The target is the LiaF-like C-terminal domain of a cell wall-active antibiotics response protein from the bacterium Mucilaginibacter.

Target: MINTAIPFAANPTDSIDSNTVFGEVRKIIISKDFKGGKINNVFGKTELDFTNADIHGLAVLDISETFGETIIIVPEDWRVETDQTLIMATYEDNRQAGAQNINHNKVLIITGCSIFASIKVVRRQY

Starting binder: EFDFSGMNPEEIKELFKAGIKILKKINPEAARKFLENFEEAVDILDDGDFAFNDDEDNQFFFARGLSEEMKELLKELYRIAKEVLNQ

Here is the predicted structure of the unmutated complex.
């Protein structure tokens, strides 16, 4: 028998599964083919730094946040969109007017739910 | 930006309960998923004041110096969410 089985192990550095409870976490993501993942933040502060990461097509980041703050730092050319359910919560994308060079093949979708919490998308500074 | 400092546990529980009720009404599927994720966060509280998951899979858990009162608050919040969402 020739081995034709597809490996079940995915490259784990291309995804994230983070849980923060009453703390501060800073994660630097260096995947060059980021696929997304899950963030759970309860009474915490989470910072995800994608400055040196890359997306080929679409990545979905599912964020569940309660009484917390999540900061997502992205390269300037990423297209970032959200369909989060916000309950007494805010979502901000800190894009600079006129500085856009959006690559529509690098899409990050932020989904999930935030309750008494905030998500801020920050573009890399010059 | 929401500031949690200065709130007593009863205020936190009241706000959380109100938020969960709204979540259930607006997006029941998101509410169910939220409960599952919240349970995951609570399940790791049982081994003292500090727990982390340091593995190669970008899986991270961070709970820093939690007092017994903070752990009990989190467990109470989970019970509140479970009660509201199972009604």
């Amino acid at each position: 028998m020739i081995n034709t089985a597809i490996p079940f192990a995915a490259n784990p550095t291309d995804s994230i599964d983070s849980n923060t409870v009453f703390g501060e976490v800073r994660k630097i993501i260096i995947s060059k083919d980021f696929k997304g993942g899950k963030i759970n933040n309860v009474f915490g502060k989470t910072e995800l730094d994608f400055t040196n990461a890359d997306i080929h097509g679409l990545a979905v980041l599912d964020i569940s946040e309660t009484f917390g703050e999540t900061i997502i730092i992205v390269p300037e050319d990423w297209r970032v969109e959200t369909d989060q359910t916000l309950i007494m919560a805010t979502y901000e994308d800190n894009r600079q007017a006129g500085a856009q060079n959006i690559n529509h093949n690098k899409v990050l979708i932020i989904t999930g739910c935030s309750i008494f919490a905030s998500i801020k998308v920050v573009r890399r500074q010059y | 930006e929401f500031d949690f400092s200065g709130m007593n546990p009863e205020e936190i529980k009241e706000l959380f309960k109100a938020g969960i009720k709204i979540l259930k009404k607006i997006n029941p599927e998101a509410a169910r998923k939220f409960l599952e994720n919240f349970e995951e966060a609570v399940d790791i509280l049982d081994d003292g004041d500090f727990a982390f998951n340091d593995d190669e899979d970008n899986q991270f858990f961070f709970a820093r110096g939690l007092s017994e009162e903070m752990k009990e608050l989190l467990k109470e919040l989970y019970r509140i969410a479970k009660e509201v969402l199972n009604q």

None of the proteins described here was made or tested; their structures and their effects on binding are all computed predictions.

The first mutant combined F2→Y, F60→E, R64→E and L77→M. It was a better predicted binder than the starting design and became the incumbent. The binder's F60 sat in a loop whose backbone paired with the target's D17 and N19. E60 kept that pairing and added a salt bridge to the target's K27, where opposite charges probably helped. On helix 3, M77 held on to F43 and also reached F67, while Y2 lost F2's contacts with F67 and F116. The four changes came together, so none can claim the gain alone.

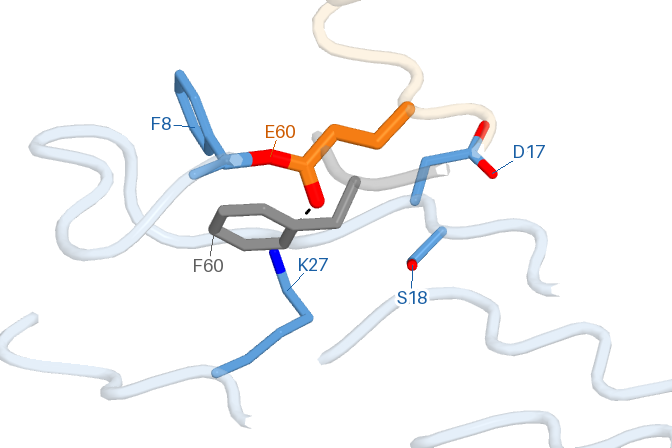
F60→E, with the old side chain in gray, the new one in orange and target residues including D17 and K27 in blue. Dashes in these pictures mark polar contacts in a single prediction; the text goes by what most predictions agree on, which may be fewer bonds.

The next mutant carried F38→L, E40→Q and I44→V, all on helix 2. This was a poorer predicted binder than the incumbent, which stayed in place. The incumbent's F38 lay against the target's V42 and T66; L38 made only light contact with N40 and V42. Q40 lost the salt bridge from E40 to K38, though V44 picked up a contact with N19. A likely factor is that leucine, smaller than phenylalanine and without its ring, covered less of the target.

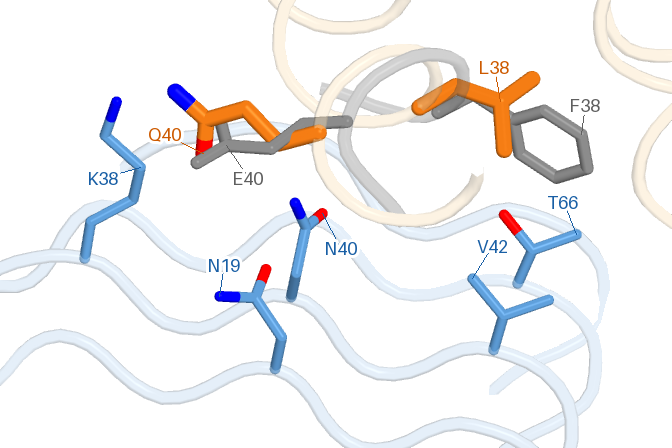
E40→Q and F38→L, shown with the target's K38, V42 and T66.

F16→Q, G19→F and E40→Y came next, on helices 1 and 2. The result was a far poorer predicted binder. The model could not place this mutant reliably on the target, so it offers no new contacts to read. In the incumbent, F16 covered the target's T66 and F67, G19 passed close to I87 and F116, and E40 paired with K38. Polar glutamine is a doubtful substitute for an aromatic ring beside F67, but the other two changes may have hurt as well.

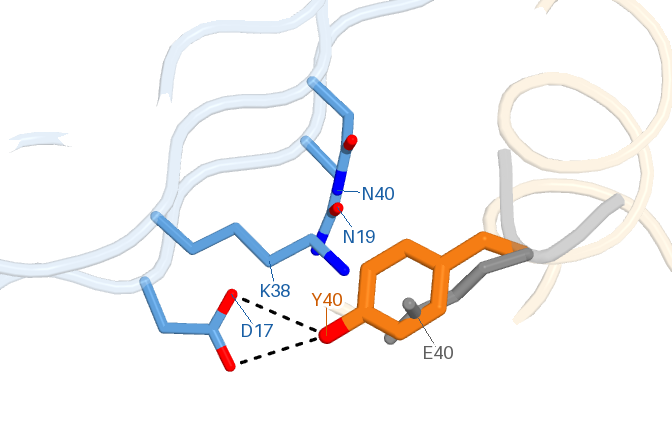
E40→Y, shown with the target's D17, N19, K38 and N40.

Another mutant joined I22→S, N37→L, I44→W and F62→I. Against the incumbent it was a much poorer predicted binder. N37, on helix 2, had hydrogen-bonded to the target's S64, and its backbone had bonded to N40; L37 merely rested on K38 and S64. In the loop before helix 3, I62 lost F62's backbone pairing with N19 and V21 and its contacts with G23 and V25. S22 still touched I87, and W44 gained N19 and V21. Leucine's side chain cannot hydrogen-bond, which may explain part of the drop.

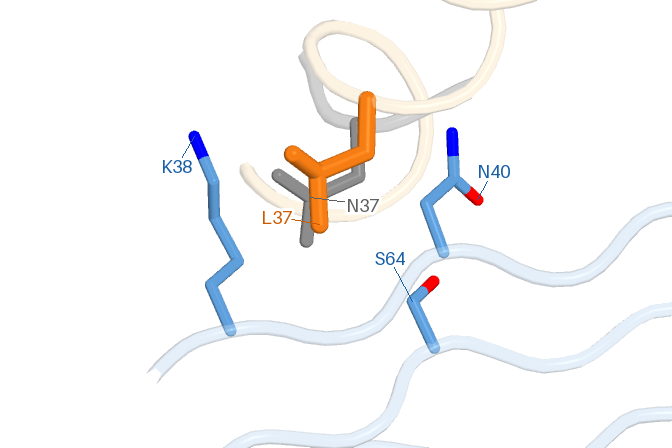
N37→L, shown with the target's K38, N40 and S64.

Then came F4→Y, N53→Y, F61→L and L66→N, all in loops. As a predicted binder, this mutant was about level with the incumbent, which was kept. Y4 lost the contacts F4 had made with the target's F22 and F43, L61 lost N19, and N66 lost F22. Position 53 touched nothing before or after. Meanwhile helix 2 moved into fuller contact: F34 met T66, A41 met V42 and L45 met V21. Those nonpolar gains may have offset the losses.

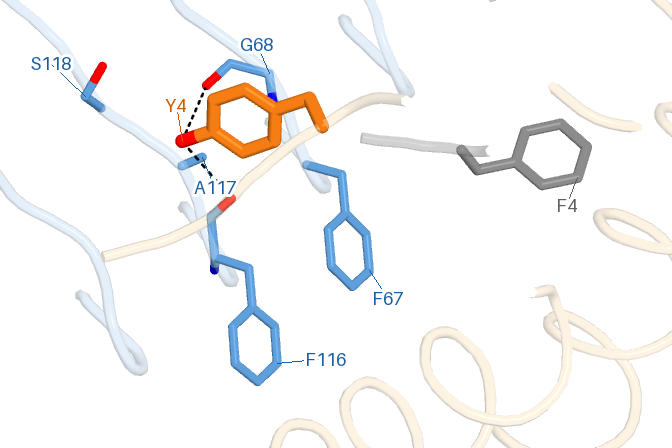
F4→Y, with the old binder laid onto the new pose beside the target's F67 and F116.

F38→M, N58→H and E60→D made up the following mutant, a poorer predicted binder than the incumbent. All three positions ended without steady contact. M38 no longer covered V42 and T66, H58 lost a light touch on D17, and D60 lost both the backbone pairing with D17 and N19 and the salt bridge to K27. Aspartate has the same charge as glutamate on a shorter side chain, so charge alone evidently did not preserve the contact. Losing all three at once probably mattered, but their shares cannot be separated.

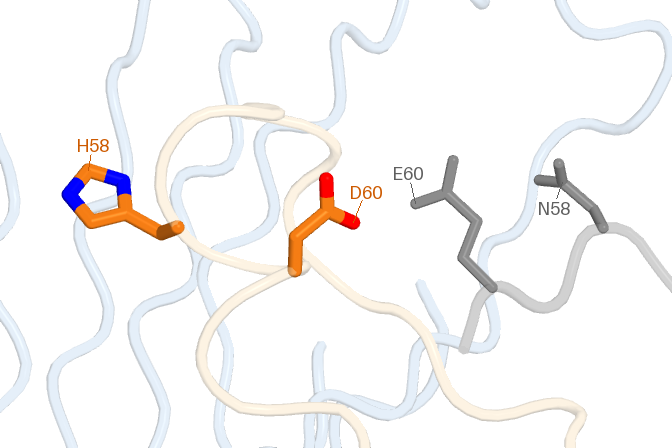
E60→D and N58→H, with the old binder laid onto the new pose and no target residue close enough to be drawn.

A41→L, E60→F and L66→E were tried together next. They left a predicted binder about as good as the incumbent, so nothing was carried forward. The binder shifted on the target. L41, on helix 2, lay against N19, V21 and V42, where A41 had made only light contact, and F60 traded the salt bridge to K27 for contact with N19 and V21. E66 no longer touched F22, and F38 lost T66. New nonpolar contact may have balanced what the shift gave up.

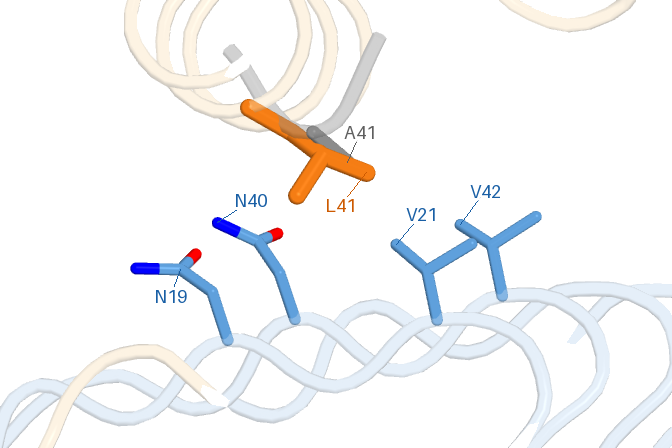
A41→L, shown with the target's N19, V21, N40 and V42.

The mutant with F38→D, A41→W, F61→M and F62→Y was a far poorer predicted binder. Again the model found no dependable placement. In the incumbent, F38 covered V42 and T66, A41 fitted lightly among N19, V21, N40 and V42, F61 touched N19, and F62 paired through its backbone with N19 and V21. Putting a negative charge at 38, against nonpolar V42, is a plausible cause, though the bulky W41 or the loop changes could also be to blame.

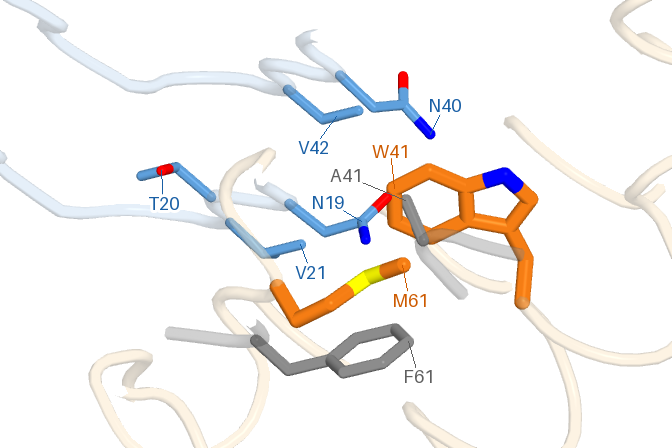
F61→M and A41→W, with the mutant laid onto the earlier pose beside the target's N19, V21 and V42.

Q59→H, M70→F and L74→W followed, the last two on helix 3. This mutant, too, was a much poorer predicted binder than the incumbent. F70 still touched the target's F22, as M70 had. W74, however, left F22 and F43 for V21 and V42, and H59 swapped Q59's contact with D17 for a light one with V25. Elsewhere, M7 lost F67, N37 lost its packing against S64 and F38 lost T66. Tryptophan is much larger than leucine, and fitting it in may have disturbed these neighbors.

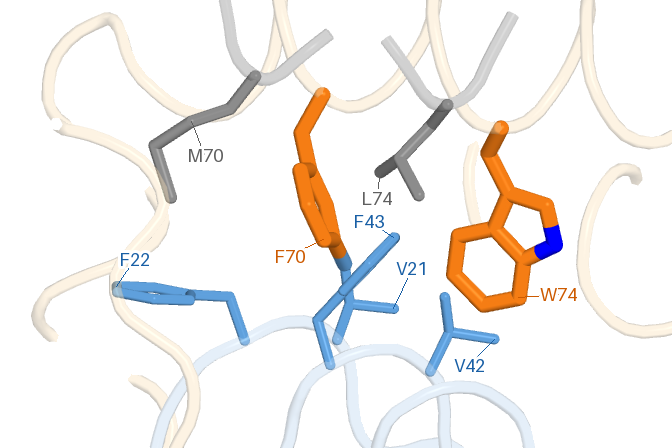
L74→W and M70→F, shown with the target's V21, F22, V42 and F43.

In the next mutant the changes were F16→W, E40→L and E60→Q. Its predicted binding was essentially unchanged, and the incumbent stood. W16 kept T66 but lost F67. Q60 kept the backbone contacts with D17 and N19 and replaced the salt bridge to K27 with a hydrogen bond. L40 gave up E40's salt bridge to K38, but also its uneasy closeness to D17, which carries the same charge. Those two effects may roughly cancel.

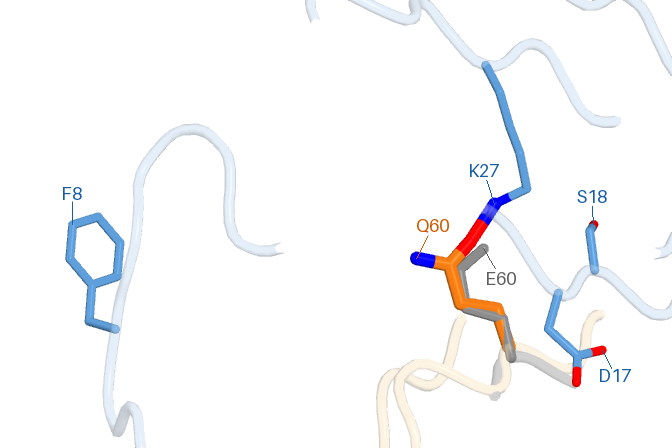
E60→Q, shown with the target's D17, S18 and K27.

L15→G, L23→Y and F38→Y were then combined, giving a far poorer predicted binder with no trustworthy placement. On helix 1 of the incumbent, L15 covered the target's F116 and L23 sat against T85, I87 and C113; F38 again covered V42 and T66. Glycine has no side chain to lay on F116, which probably contributed, but the larger, more polar tyrosines were part of the same mutant.

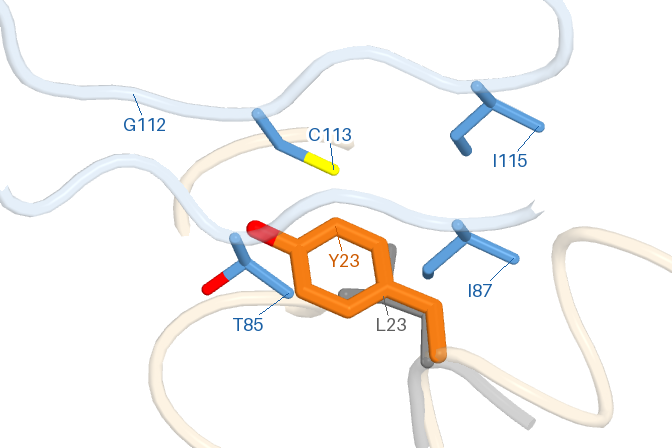
L23→Y, shown with the target's T85, I87, C113 and I115.

The mutant with F4→Y, L23→A and L45→A was a better predicted binder, and it became the new incumbent. A23 made only light contact with I87, C113 and I115, less than L23 had made. Y4 lost F22 and F43, while A45 lightly touched V21. The notable gain was at an unchanged residue: F34, on helix 2, now lay against the target's S64, E65 and T66. Smaller side chains may have allowed a closer fit there, but the contacts do not show which change was responsible.

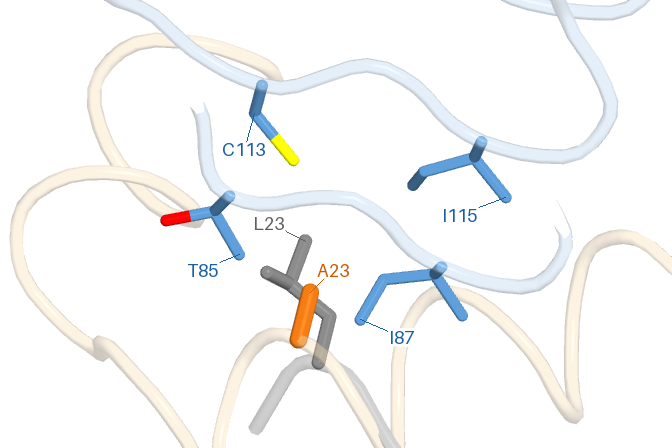
L23→A, shown with the target's T85, I87, C113 and I115.

Onto this new incumbent went I12→A, L15→M, I44→V and M70→K. The outcome was a predicted binder of about the same quality. A12 still touched F43 and F67, M15 kept F116 and added F67, V44 stayed on N19, and K70 stayed on F22. With every changed position holding its contacts, a level result is unsurprising.

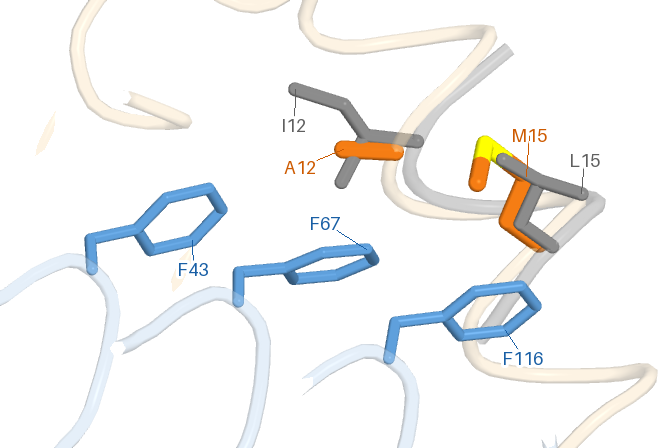
I12→A and L15→M, shown with the target's F43, F67 and F116.

Y4→H, N27→T, F38→L and F61→W produced a poorer predicted binder than the incumbent. T27 touched T85 but lost N27's hydrogen bond to it. L38 kept only a light contact with V42, H4 brushed F67, and W61 lost slight contacts with N19 and V25. F34 came away from S64, E65 and T66, although K33 gained a salt bridge to D62. The smaller side chain at 38 again probably weakened nonpolar cover.

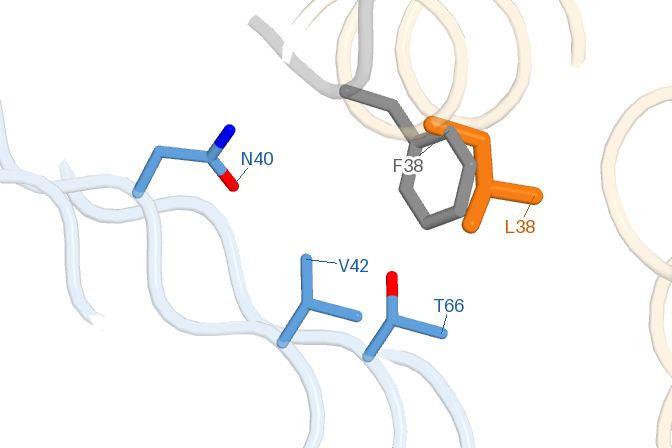
F38→L, shown with the target's N40, V42 and T66.

I22→A, F52→Y and A63→M were tested next, and the mutant matched the incumbent as a predicted binder. A22 still touched I87, Y52 touched nothing, just like F52, and M63 gained V21. Y4 also met F43, and K33 bridged to D62. The contacts do not explain why these additions brought no visible benefit.

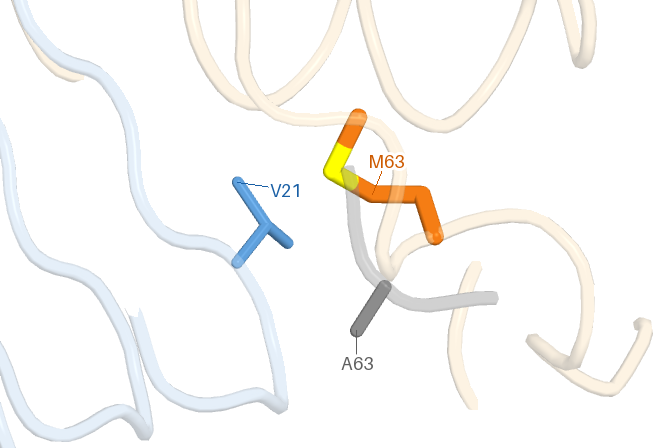
A63→M, with the old binder laid onto the new pose beside the target's V21.

Y4→I, I44→R and Q59→E formed another mutant, and it was neither clearly better nor clearly worse as a predicted binder. I4 reached F22, R44 kept N19 and formed a salt bridge with D17, and E59 paired through its backbone with R26. Surface salt bridges often repay little, because both charges must shed water to meet, and that may be why the gain did not show.

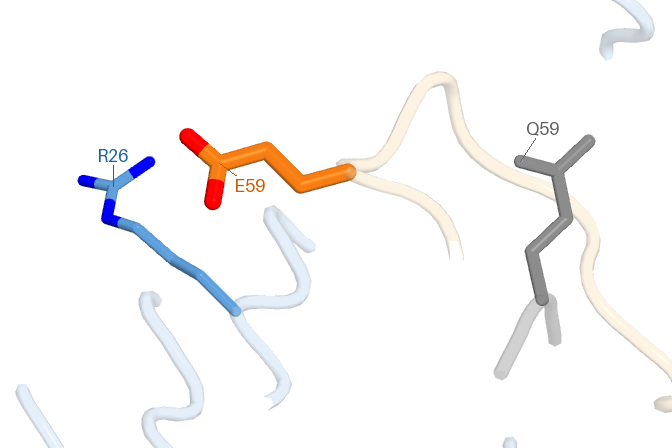
Q59→E, with the old binder laid onto the new pose beside the target's R26.

That was the last trial. The best design overall was therefore the mutant that brought in F4→Y, L23→A and L45→A on top of the first four changes, and it was a far better predicted binder than the starting design.

Final design: EYDYSGMNPEEIKELFKAGIKIAKKINPEAARKFLENFEEAVDIADDGDFAFNDDEDNQEFFAEGLSEEMKELLKEMYRIAKEVLNQ

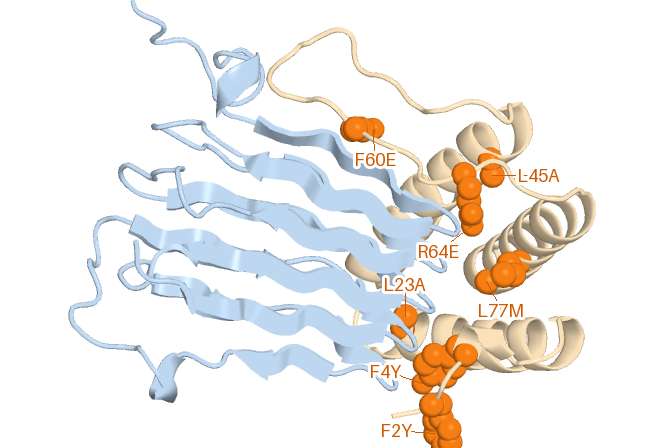
The whole final complex, with the target in pale blue, the binder in pale orange and the side chains that differ from the start as orange spheres.

The predictions favor a binder that covers this target's exposed nonpolar patches. I12, L73, L74, M70 and M77 gather around F22, F43 and F67, while F16 and L15 cover T66, F67 and F116. These positions need nonpolar side chains, though not always large ones: A12 and M15 held level, as did K70. F34 needs its ring against S64, E65, T66, C113 and I115. F38 looks the least replaceable, since every mutant that changed it was a poorer predicted binder, though always with other changes alongside.

Polar contacts matter at the edges. N37 is best kept for its bonds to N40 and S64, and N27 for its bond to T85. Near K27 and K38, negative side chains at 60 and 40 are reasonable but not essential, as Q60 and L40 together broke even. Positions 4 and 66 tolerate several residues.

The changes to avoid are a charge at 38, glutamine at 16, glycine at 15, tyrosine at 23, and tryptophan at 41, 44 or 74. Each appeared only in a much poorer predicted binder, but never alone, so these are cautions rather than rules.